Client: What surface of the target does the binder cover?

Consultant: A largely hydrophobic helical face of dynactin subunit 5 from Saccharomycodes ludwigii, along with neighbouring strands and polar loops. Every structure and outcome here reflects a computer prediction, with no laboratory measurement behind it.

Client: The target sequence is: MEKGKKKDIDINRAKWIETNNGNRISIEAIIKVPENILIKGRCCFHPNCKILTINDKNDGKHQGNQISMGEVVILAEDCALLCKSDNDSVQNKHIMKLGSFIYIGEGTELSNVLKLHDRIIVGKNCKIPNNCEVGSVVIIQDGIKLPNHYKIPSYSKVVGNHGKGTSGVTEDFVIQQLEPCFYALIENWCMQLYVGVPISIVQNEMGSYGVYV

The starting antibody Fv, numbered sequentially along each chain, is: VH: DVQLQESGPSLVKPSQTLSLTCSVTGDSITYDLSSWIRKFPGNRLEYMGYVFPGGVTDYNPSLKSRISITRDTSKNQYYLDLNSVTTEDTATYYCANNSLDYWGQGTLVTVSA VL: DIVLTQSPATLSVTPGNSVSLSCRASQSIGNVLHWYQQKSHESPRLLIKYASTLESGIPSRFRGRGRGTRFRLSINSVETEDFGMYFCQQSLSELKTFGGGTKLEIK

A model of the two together, with the target as the first chain:
């Protein structure tokens, strides 16, 4: 595991909260409307990652928009999961579903994604927008922006074409096939990332950021 | 386009460590499975092993305890160390990506006194 | 370990004739079997992936078949550039394995 942030030395002093189901949540994680966020267990939310369920301007309640996660979902620093309504209809809620053994890289944004299945690596600074679906056993390299409503089949590697300019983010990519062995490889790596979190437990009574399934 | 290139010594003495570097351009090794393969005189291919993110490795049982595959993602390189070589380790060594559709050119390593 | 057994070890053929090479796996590997050609002093070249899918740029005279434990590579109307070594390779397991190879040579 590599670390390149300028605050890496100070991360050992960062406080983490561990829930009864083993979720490890940085106190610097930004979680809005936690009652709409369902987490199975052993997930890890790094500092400054954002998990936001945002109601639009036409209601005052936090019902409707939800984010659900399985086990061992690793949210790296500064990544964002955003789930919001985009019209005035009170029936138009969005449910963003993430499976298990998923890594979301630094600075990556998931906005109103329909579903991520299981065993997925999303690299740094990706953008996965409205109603995308990602199958099981998938690797998305750094700097990929998917179109809306895009479906990535299971056992896929998404590789950017290297016409990269100054941004390092590309909409020009190809899909390669992953071999069956990646089923276990991705799972094992996600587990290593989970167990490798240096934690200092602050208080588990106050650590209920998510809702049990 | 993806390119892989092996570098390292062409002659190694018995009992020494064989160390090779694979340099990769045109694709990132960060989330990939990176492989070493060798071809013996007599045209037999042997998959030696791989390295994956988090230092996850697996090695051909015939090489167990003598082999180490490591990587440096900042240089986009990965490495082979084979300890305690004998003349039976004389072979052409290749690096390759996971699906083995991109191979290096190969480097002949001779183990001889 | 999944052992791949190729036969025959050597196959002599007159250009223009057709040949078939065998690969047998010690256990079922589904269709996760690939075929490679290697000529002298070259790196292996992928011909067929997943038992039957022809790799881009490979002539249609090459054809793969099989599933489970038995696989074949056929070459219709062998051309002079086809002579060399042919290997099967499985990727079902994390540790890939190769067959012992078949040498295709001019008769």
């Amino acid at each position: 595991m590599e670390k390149g942030k300028k605050k890496d030395i100070d991360i050992n002093r960062a406080k983490w909260i561990e829930t009864n189901n083993g979720n490890r949540i940085s106190i610097e994680a930004i979680i809005k409307v936690p009652e709409n966020i369902l987490i199975k267990g052993r997930c890890c939310f790094h500092p400054n990652c954002k998990i936001l369920t945002i109601n639009d301007k036409n209601d005052g309640k936090h019902q409707g928009n939800q984010i659900s996660m399985g086990e061992v979902v690793i949210l790296a620093e500064d990544c964002a999961l955003l789930c919001k309504s985009d019209n005035d209809s009170v029936q138009n809620k969005h449910i963003m579903k993430l499976g298990s053994f998923i890594y979301i890289g630094e600075g990556t944004e998931l906005s109103n994604v329909l579903k991520l299945h299981d065993r997925i690596i999303v690299g740094k600074n990706c953008k996965i927008p409205n109603n995308c679906e990602v199958g099981s056993v998938v690797i998305i390299q750094d700097g990929i922006k998917l179109p809306n409503h895009y479906k990535i089949p299971s056992y896929s590697k998404v590789v950017g074409n290297h016409g990269k300019g100054t941004s390092g983010v590309t909409e020009d990519f190809v899909i390669q096939q992953l071999e069956p062995c990646f089923y276990a490889l991705i799972e094992n790596w996600c587990m290593q990332l989970y167990v490798g979190v240096p934690i200092s437990i602050v208080q588990n009574e106050m650590g209920s950021y998510g809702v049990y399934v | 386009d993806v390119q892989l290139q092996e570098s390292g010594p062409s002659l190694v003495k018995p009992s020494q460590t064989l160390s090779l570097t694979c340099s990769v351009t045109g694709d990132s090794i960060t989330y990939d499975l990176s492989s070493w393969i060798r071809k013996f005189p007599g045209n037999r291919l042997e998959y030696m092993g791989y390295v994956f993110p988090g230092g996850v490795t697996d090695y051909n049982p015939s090489l167990k305890s003598r082999i180490s595959i490591t990587r440096d993602t900042s240089k986009n390189q990965y490495y082979l160390d084979l300890n305690s070589v004998t003349t039976e380790d004389t072979a052409t060594y290749y690096c390759a990506n996971n699906s083995l559709d991109y191979w290096g050119q190969g480097t002949l390593v001779t183990v001889s006194a | 370990d999944i052992v791949l057994t190729q036969s025959p070890a050597t196959l002599s053929v007159t250009p223009g004739n057709s040949v078939s090479l065998s690969c047998r796996a010690s256990q079922s590997i589904g269709n996760v079997l690939h075929w490679y050609q290697q000529k002298s002093h070259e790196s292996p070249r992928l011909l067929i992936k997943y038992a039957s899918t022809l790799e881009s740029g490979i002539p249609s005279r090459f054809r793969g078949r099989g599933r489970g434990t038995r696989f074949r590579l056929s070459i219709n109307s062998v051309e002079t550039e086809d002579f060399g070594m042919y290997f099967c390779q499985q990727s079902l397991s994390e540790l890939k394995t190769f067959g012992g190879g078949t040498k295709l040579e001019i008769k």

Where do they meet?

Consultant: The heavy-chain CDRs cover the target's helical residues Phe182, Leu185 and Trp189 and reach across to its Ile121, Gln141, Asp142 and Lys157. The light-chain CDRs gather around the start of that helix, at target Glu179, Pro180 and Cys181.

Client: What does heavy-chain Phe52Met do to the predicted strength of the complex?

Consultant: It weakens it greatly. In the starting design, our incumbent, this CDR-H2 ring rests against target Phe182 and Leu185. With methionine, no reliable binding arrangement emerges. A flexible chain probably cannot replace the broad, rigid face of a ring.

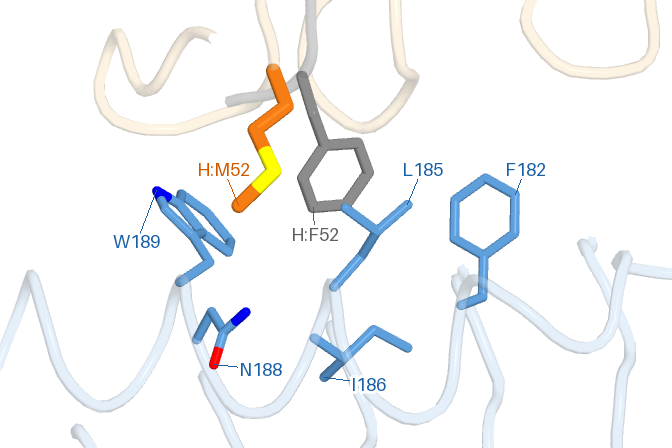
Heavy-chain Phe52Met near target Phe182 and Leu185, with the old side chain gray, the new one orange and target residues blue. Only one of the repeated predictions is pictured each time, with dashes for its possible hydrogen bonds; the text follows the consensus of the predictions, so the two can differ.

Client: Is the candidate with heavy-chain Gly26Val, Asp27Pro and Tyr31Gly predicted to be a poorer binder than the incumbent?

Consultant: Yes, far poorer, and its placement is uncertain. In the incumbent's CDR-H1, Gly26 has no lasting contact, Asp27 hydrogen-bonds to target Gln141 and forms a salt bridge with Lys157, and Tyr31 lies against target Ile121, Gly123, Asp142 and Trp189. The edits remove both the charge and the ring, so the blame cannot be divided.

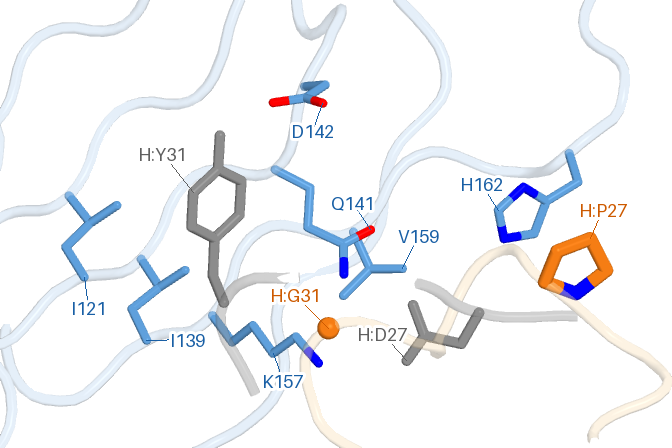
Heavy-chain Tyr31Gly and Asp27Pro, overlaid on the earlier pose, near target Ile121, Gln141, Asp142 and Lys157.

Client: Is heavy-chain Asp27Tyr with light-chain Val32Ile and Glu94Phe an upgrade?

Consultant: No, a large predicted downgrade, with no dependable pose. Asp27 gives up its charge, while bulkier groups replace Val32, against target Pro180, and Glu94, against target Cys181 and Leu185. Crowding is plausible, but no edit is isolated.

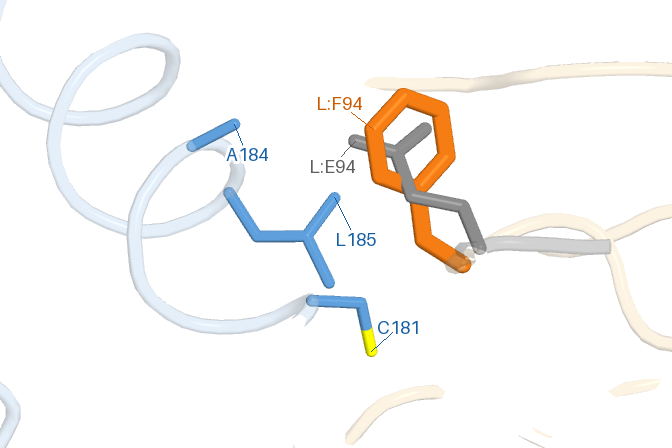
Light-chain Glu94Phe beside target Cys181, Ala184 and Leu185.

Client: Is heavy-chain Phe52Ile expected to increase affinity for the target?

Consultant: No, a steep decrease is expected, and the binder finds no convincing position. Isoleucine is hydrophobic, but short and branched near the backbone, so it may cover target Phe182 and Leu185 poorly.

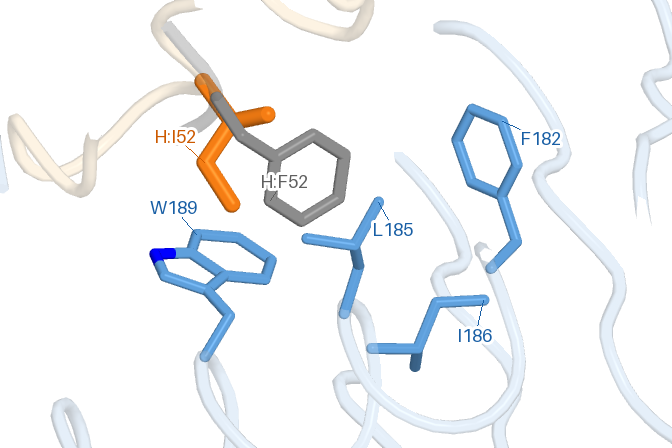
Heavy-chain Phe52Ile, overlaid on the earlier pose, near target Phe182 and Leu185.

Client: How does heavy-chain Asp27Ser with light-chain Ser93Trp and Glu94Lys affect the strength of the complex?

Consultant: The prediction is a much weaker complex, in a different pose. Asp27's links to target Gln141 and Lys157 disappear, as does Glu94's packing on target Cys181 and Leu185. None of the new side chains holds a contact, and Ser93 has none to begin with. The responsible edit is unclear.

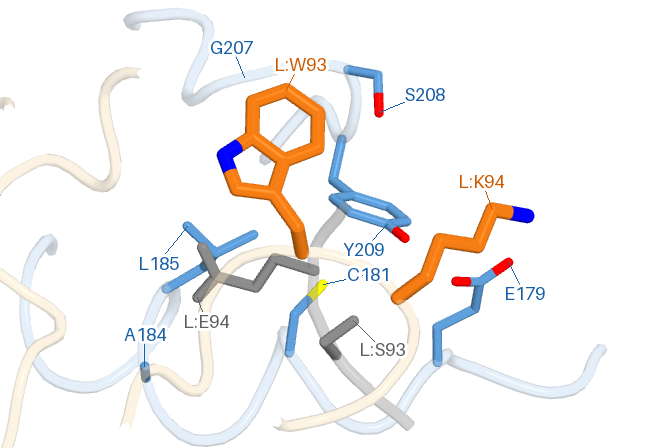
Light-chain Glu94Lys and Ser93Trp near target Glu179, Cys181 and Leu185.

Client: Is the heavy-chain Asp32Gly candidate a poorer binder than the incumbent?

Consultant: No, it is predicted to be about equivalent, so the incumbent stays. Asp32 in CDR-H1 forms a salt bridge with target Lys157, whereas glycine makes no consistent contact. That bridge seems dispensable, perhaps because heavy-chain Asp27 can pair with the same lysine.

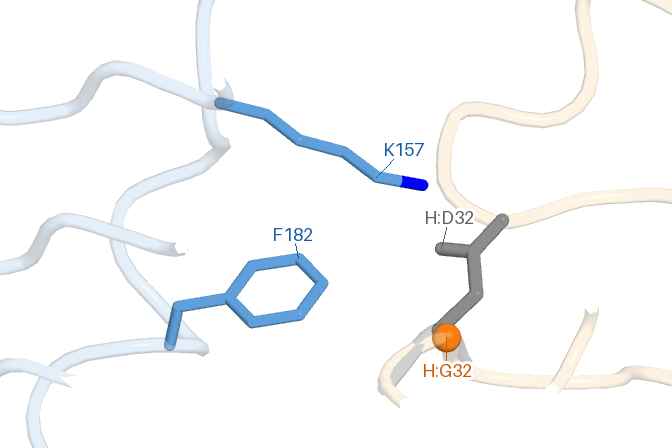
Heavy-chain Asp32Gly near target Lys157 and Phe182.

Client: Is heavy-chain Asp27Tyr and Phe52Tyr with light-chain Ser91Glu an upgrade?

Consultant: No, a severe predicted downgrade, without a trustworthy pose. Ser91 hydrogen-bonds to target Glu179, so glutamate there could bring like charges together. Asp27 also loses its charge, and position 52 adds a hydroxyl beside hydrophobic target residues. Any of these could matter.

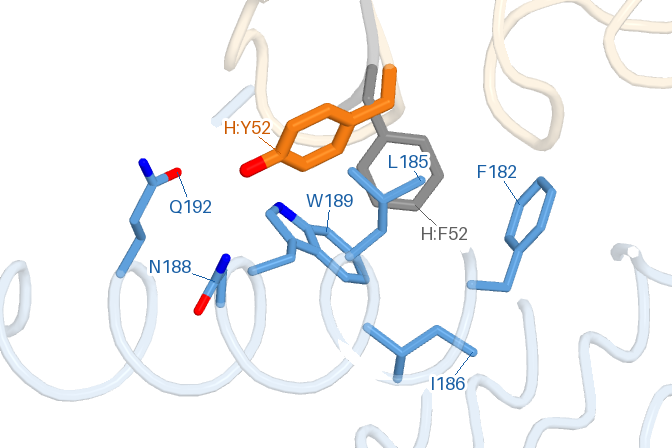
Heavy-chain Phe52Tyr, overlaid on the earlier pose, near target Phe182, Leu185 and Trp189.

Client: Should we expect higher affinity from heavy-chain Phe52Leu?

Consultant: No, a large drop is expected, with the docking unresolved. Leucine joins methionine and isoleucine, suggesting that hydrophobicity alone is insufficient against target Phe182 and Leu185, and that aromatic shape matters.

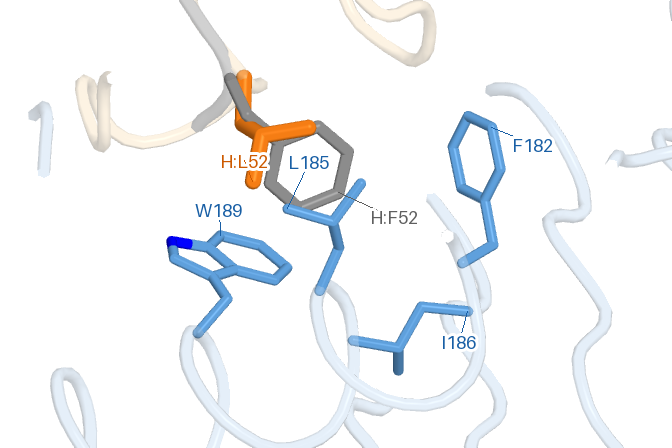
Heavy-chain Phe52Leu, overlaid on the earlier pose, near target Phe182 and Leu185.

Client: What does heavy-chain Gly54His do to the strength of the complex?

Consultant: It sharply weakens the modelled complex, leaving no credible pose. Gly54 in CDR-H2 only grazes target Trp189 and Gln192. Histidine may lack room, or the loop may need a backbone shape that suits glycine. Such faint contacts cannot settle it.

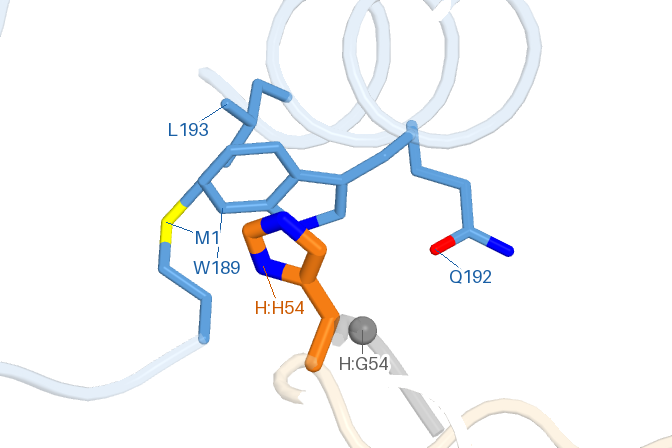
Heavy-chain Gly54His, overlaid on the earlier pose, near target Trp189 and Gln192.

Client: Is the light-chain Glu94Pro candidate a poorer binder than the incumbent?

Consultant: No, it is predicted to bind better and becomes the incumbent. Both residues sit against target Cys181 and Leu185, so the contacts alone do not explain the gain. Proline may stiffen CDR-L3 while removing a charge from a nonpolar patch.

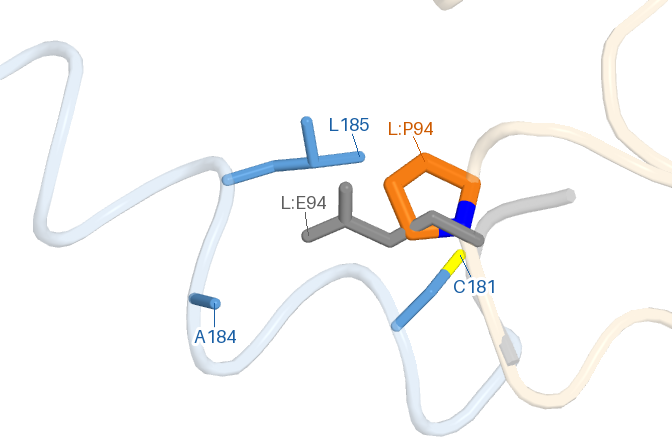
Light-chain Glu94Pro beside target Cys181, Ala184 and Leu185.

Client: Is heavy-chain Tyr31Glu an upgrade?

Consultant: No, a predicted downgrade. In the incumbent, Tyr31 spans target Ile121, Gly123, Ile139, Asp142 and Trp189, hydrogen-bonding to Asp142. Glutamate instead engages target Gln141 and Lys157. The pose shifts, and heavy-chain Asp27 and Ser28 lose their bonds in that area. Despite added heavy-chain packing on target Leu185 and Trp189, the exchange apparently does not repay the lost ring.

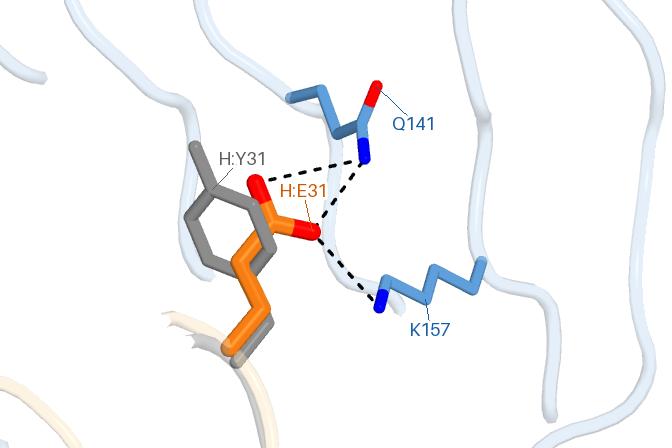
Heavy-chain Tyr31Glu near target Gln141 and Lys157, with the old binder overlaid on the new pose.

Client: Is light-chain Ser91His expected to increase affinity?

Consultant: No, a decrease is expected. Histidine still touches target Glu179 but loses serine's hydrogen bond. Light-chain His34 and Lys96 also lose their hydrogen bond and salt bridge to that glutamate. The larger ring probably disrupts this polar network, and a little new heavy-chain packing does not compensate.

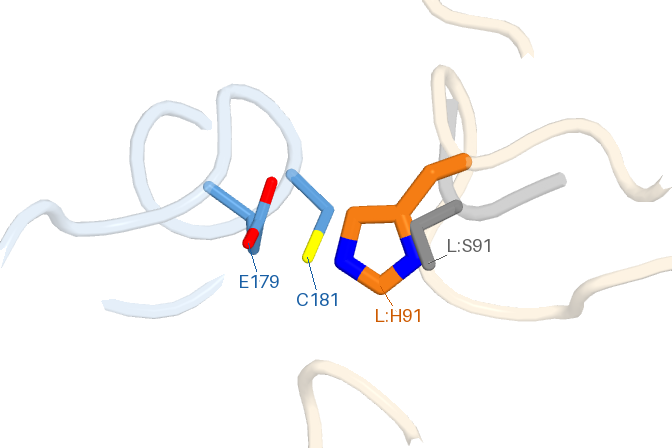
Light-chain Ser91His near target Glu179 and Cys181.

Client: What happens to the strength of the complex with heavy-chain Tyr31Val and Gly54Ser plus light-chain Pro94Ala?

Consultant: It is predicted to fall steeply, and no pose is well supported. The candidate sheds Tyr31's ring and Pro94's rigidity, and alters Gly54, whose backbone hydrogen-bonds to target Gln192 in the incumbent. Each position is sensitive to a single edit, but their shares here are unknown.

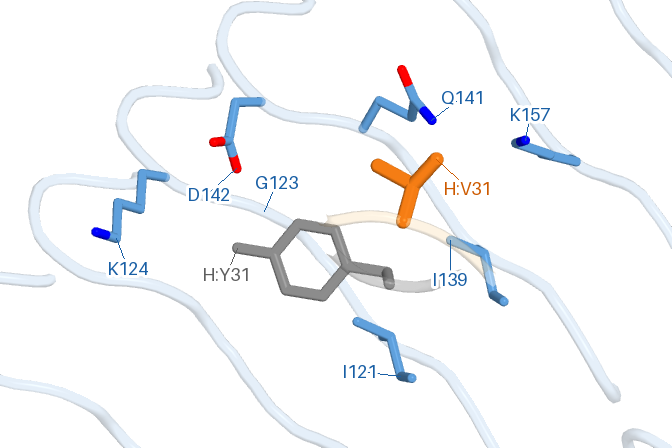
Heavy-chain Tyr31Val, overlaid on the earlier pose, near target Ile121, Ile139 and Asp142.

Client: Is the candidate with heavy-chain Ser28Asp, Phe52Tyr and Asn98His a poorer binder than the incumbent?

Consultant: Yes, much poorer by prediction, with no clear docking. In the incumbent, Ser28's backbone bonds to target Gln141, while Asn98 in CDR-H3 hydrogen-bonds to target Glu179 and touches Phe182. Tyrosine at 52 again comes with other edits, so its own effect stays unknown.

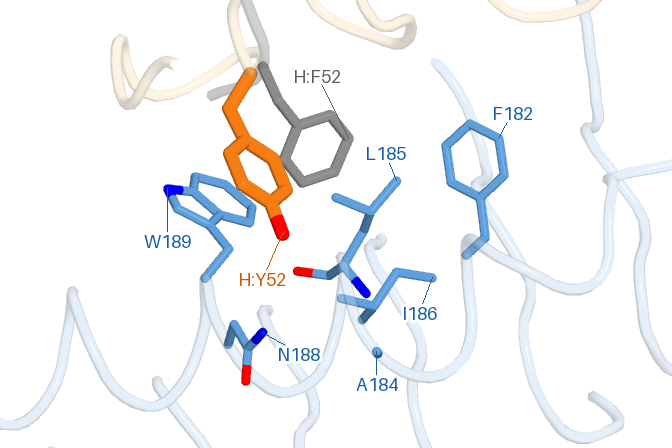
Heavy-chain Phe52Tyr, overlaid on the earlier pose, near target Phe182, Leu185 and Trp189.

Client: Is heavy-chain Phe52Trp an upgrade?

Consultant: Yes, a predicted upgrade, and it joins light-chain Pro94 in the incumbent. Tryptophan keeps target Phe182 and Leu185, extends to Ile121 and Ile186, and hydrogen-bonds to the backbone of Leu185. The larger aromatic face and new bond seem to outweigh heavy-chain Tyr31's lost packing on target Ile139 and Asp142.

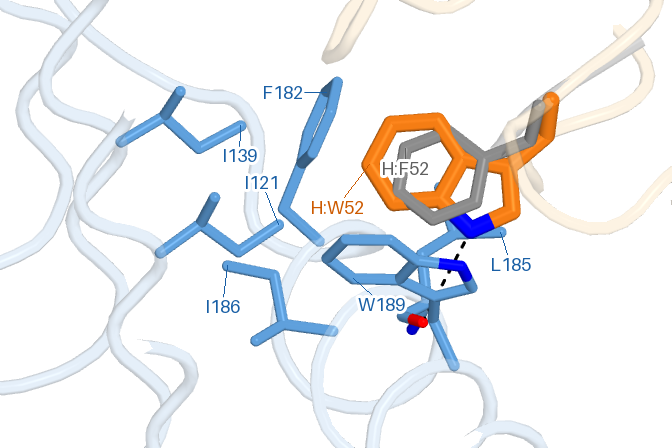
Heavy-chain Phe52Trp among target Ile121, Phe182, Leu185 and Ile186.

Client: Are heavy-chain Trp52Phe, Pro53Leu and Val56Phe together expected to increase affinity?

Consultant: Yes, an increase is expected, and this candidate takes over. The restored Phe52 gives up tryptophan's hydrogen bond and target Ile186, but covers Ile121, Phe182, Leu185 and Trp189. Leu53 keeps proline's contact with target Trp189, adds Ile121, and bonds to Trp189 through its backbone, which proline's ring may have restricted. Where Val56 only brushes target Gln192, Phe56 lies across Leu185, Asn188, Trp189 and Gln192.

The pose shifts, with heavy-chain Tyr31 gaining packing on target Ile139, Gln141 and Asp142 while Asp27 and Ser28 lose their bonds. Broader hydrophobic coverage is the likely benefit, though no edit can take sole credit.

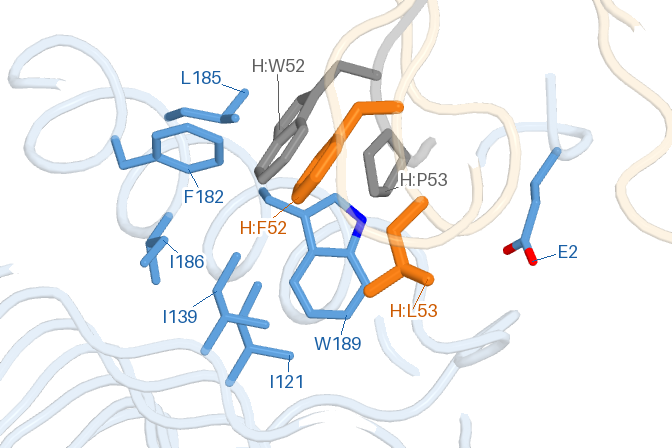
Heavy-chain Trp52Phe and Pro53Leu near target Ile121, Phe182, Leu185 and Trp189.

Client: Which design is best overall?

Consultant: That one, which differs from the start by heavy-chain Pro53Leu and Val56Phe and light-chain Glu94Pro. It is predicted to bind far better than the starting design, with a confidently modelled interface.

Its sequence is: VH: DVQLQESGPSLVKPSQTLSLTCSVTGDSITYDLSSWIRKFPGNRLEYMGYVFLGGFTDYNPSLKSRISITRDTSKNQYYLDLNSVTTEDTATYYCANNSLDYWGQGTLVTVSA VL: DIVLTQSPATLSVTPGNSVSLSCRASQSIGNVLHWYQQKSHESPRLLIKYASTLESGIPSRFRGRGRGTRFRLSINSVETEDFGMYFCQQSLSPLKTFGGGTKLEIK

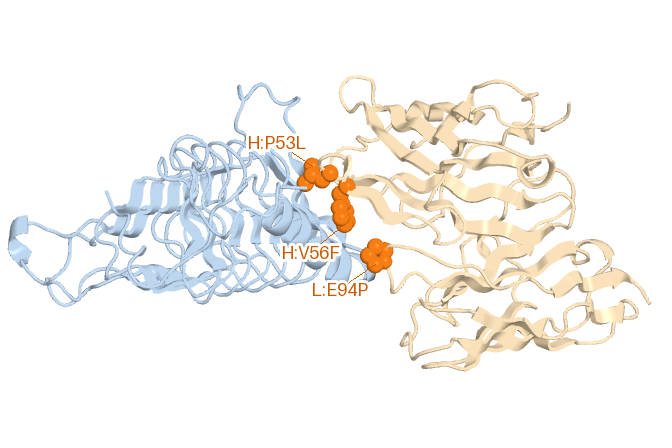
The final complex, with the target pale blue, the binder pale orange and side chains that differ from the start as orange spheres.

Client: So what does this target want from a binder?

Consultant: The predictions favor broad hydrophobic coverage of target Ile121, Phe182, Leu185 and Trp189. That means phenylalanine or tryptophan at heavy-chain 52, with the best result pairing Phe52 with Leu53 and Phe56. They also favor heavy-chain Tyr31, whose ring packs on target Ile121 and Ile139 while it hydrogen-bonds to Asp142, and compact, nonpolar light-chain Pro94 against target Cys181 and Leu185. Target Glu179 appears to suit small hydrogen-bonding partners such as light-chain Ser91 and heavy-chain Asn98.

Salt bridges to target Lys157 look optional, since the best design has none. The predictions argue against aliphatic side chains at heavy-chain 52, glutamate at heavy-chain 31, and histidine in place of heavy-chain Gly54 or light-chain Ser91.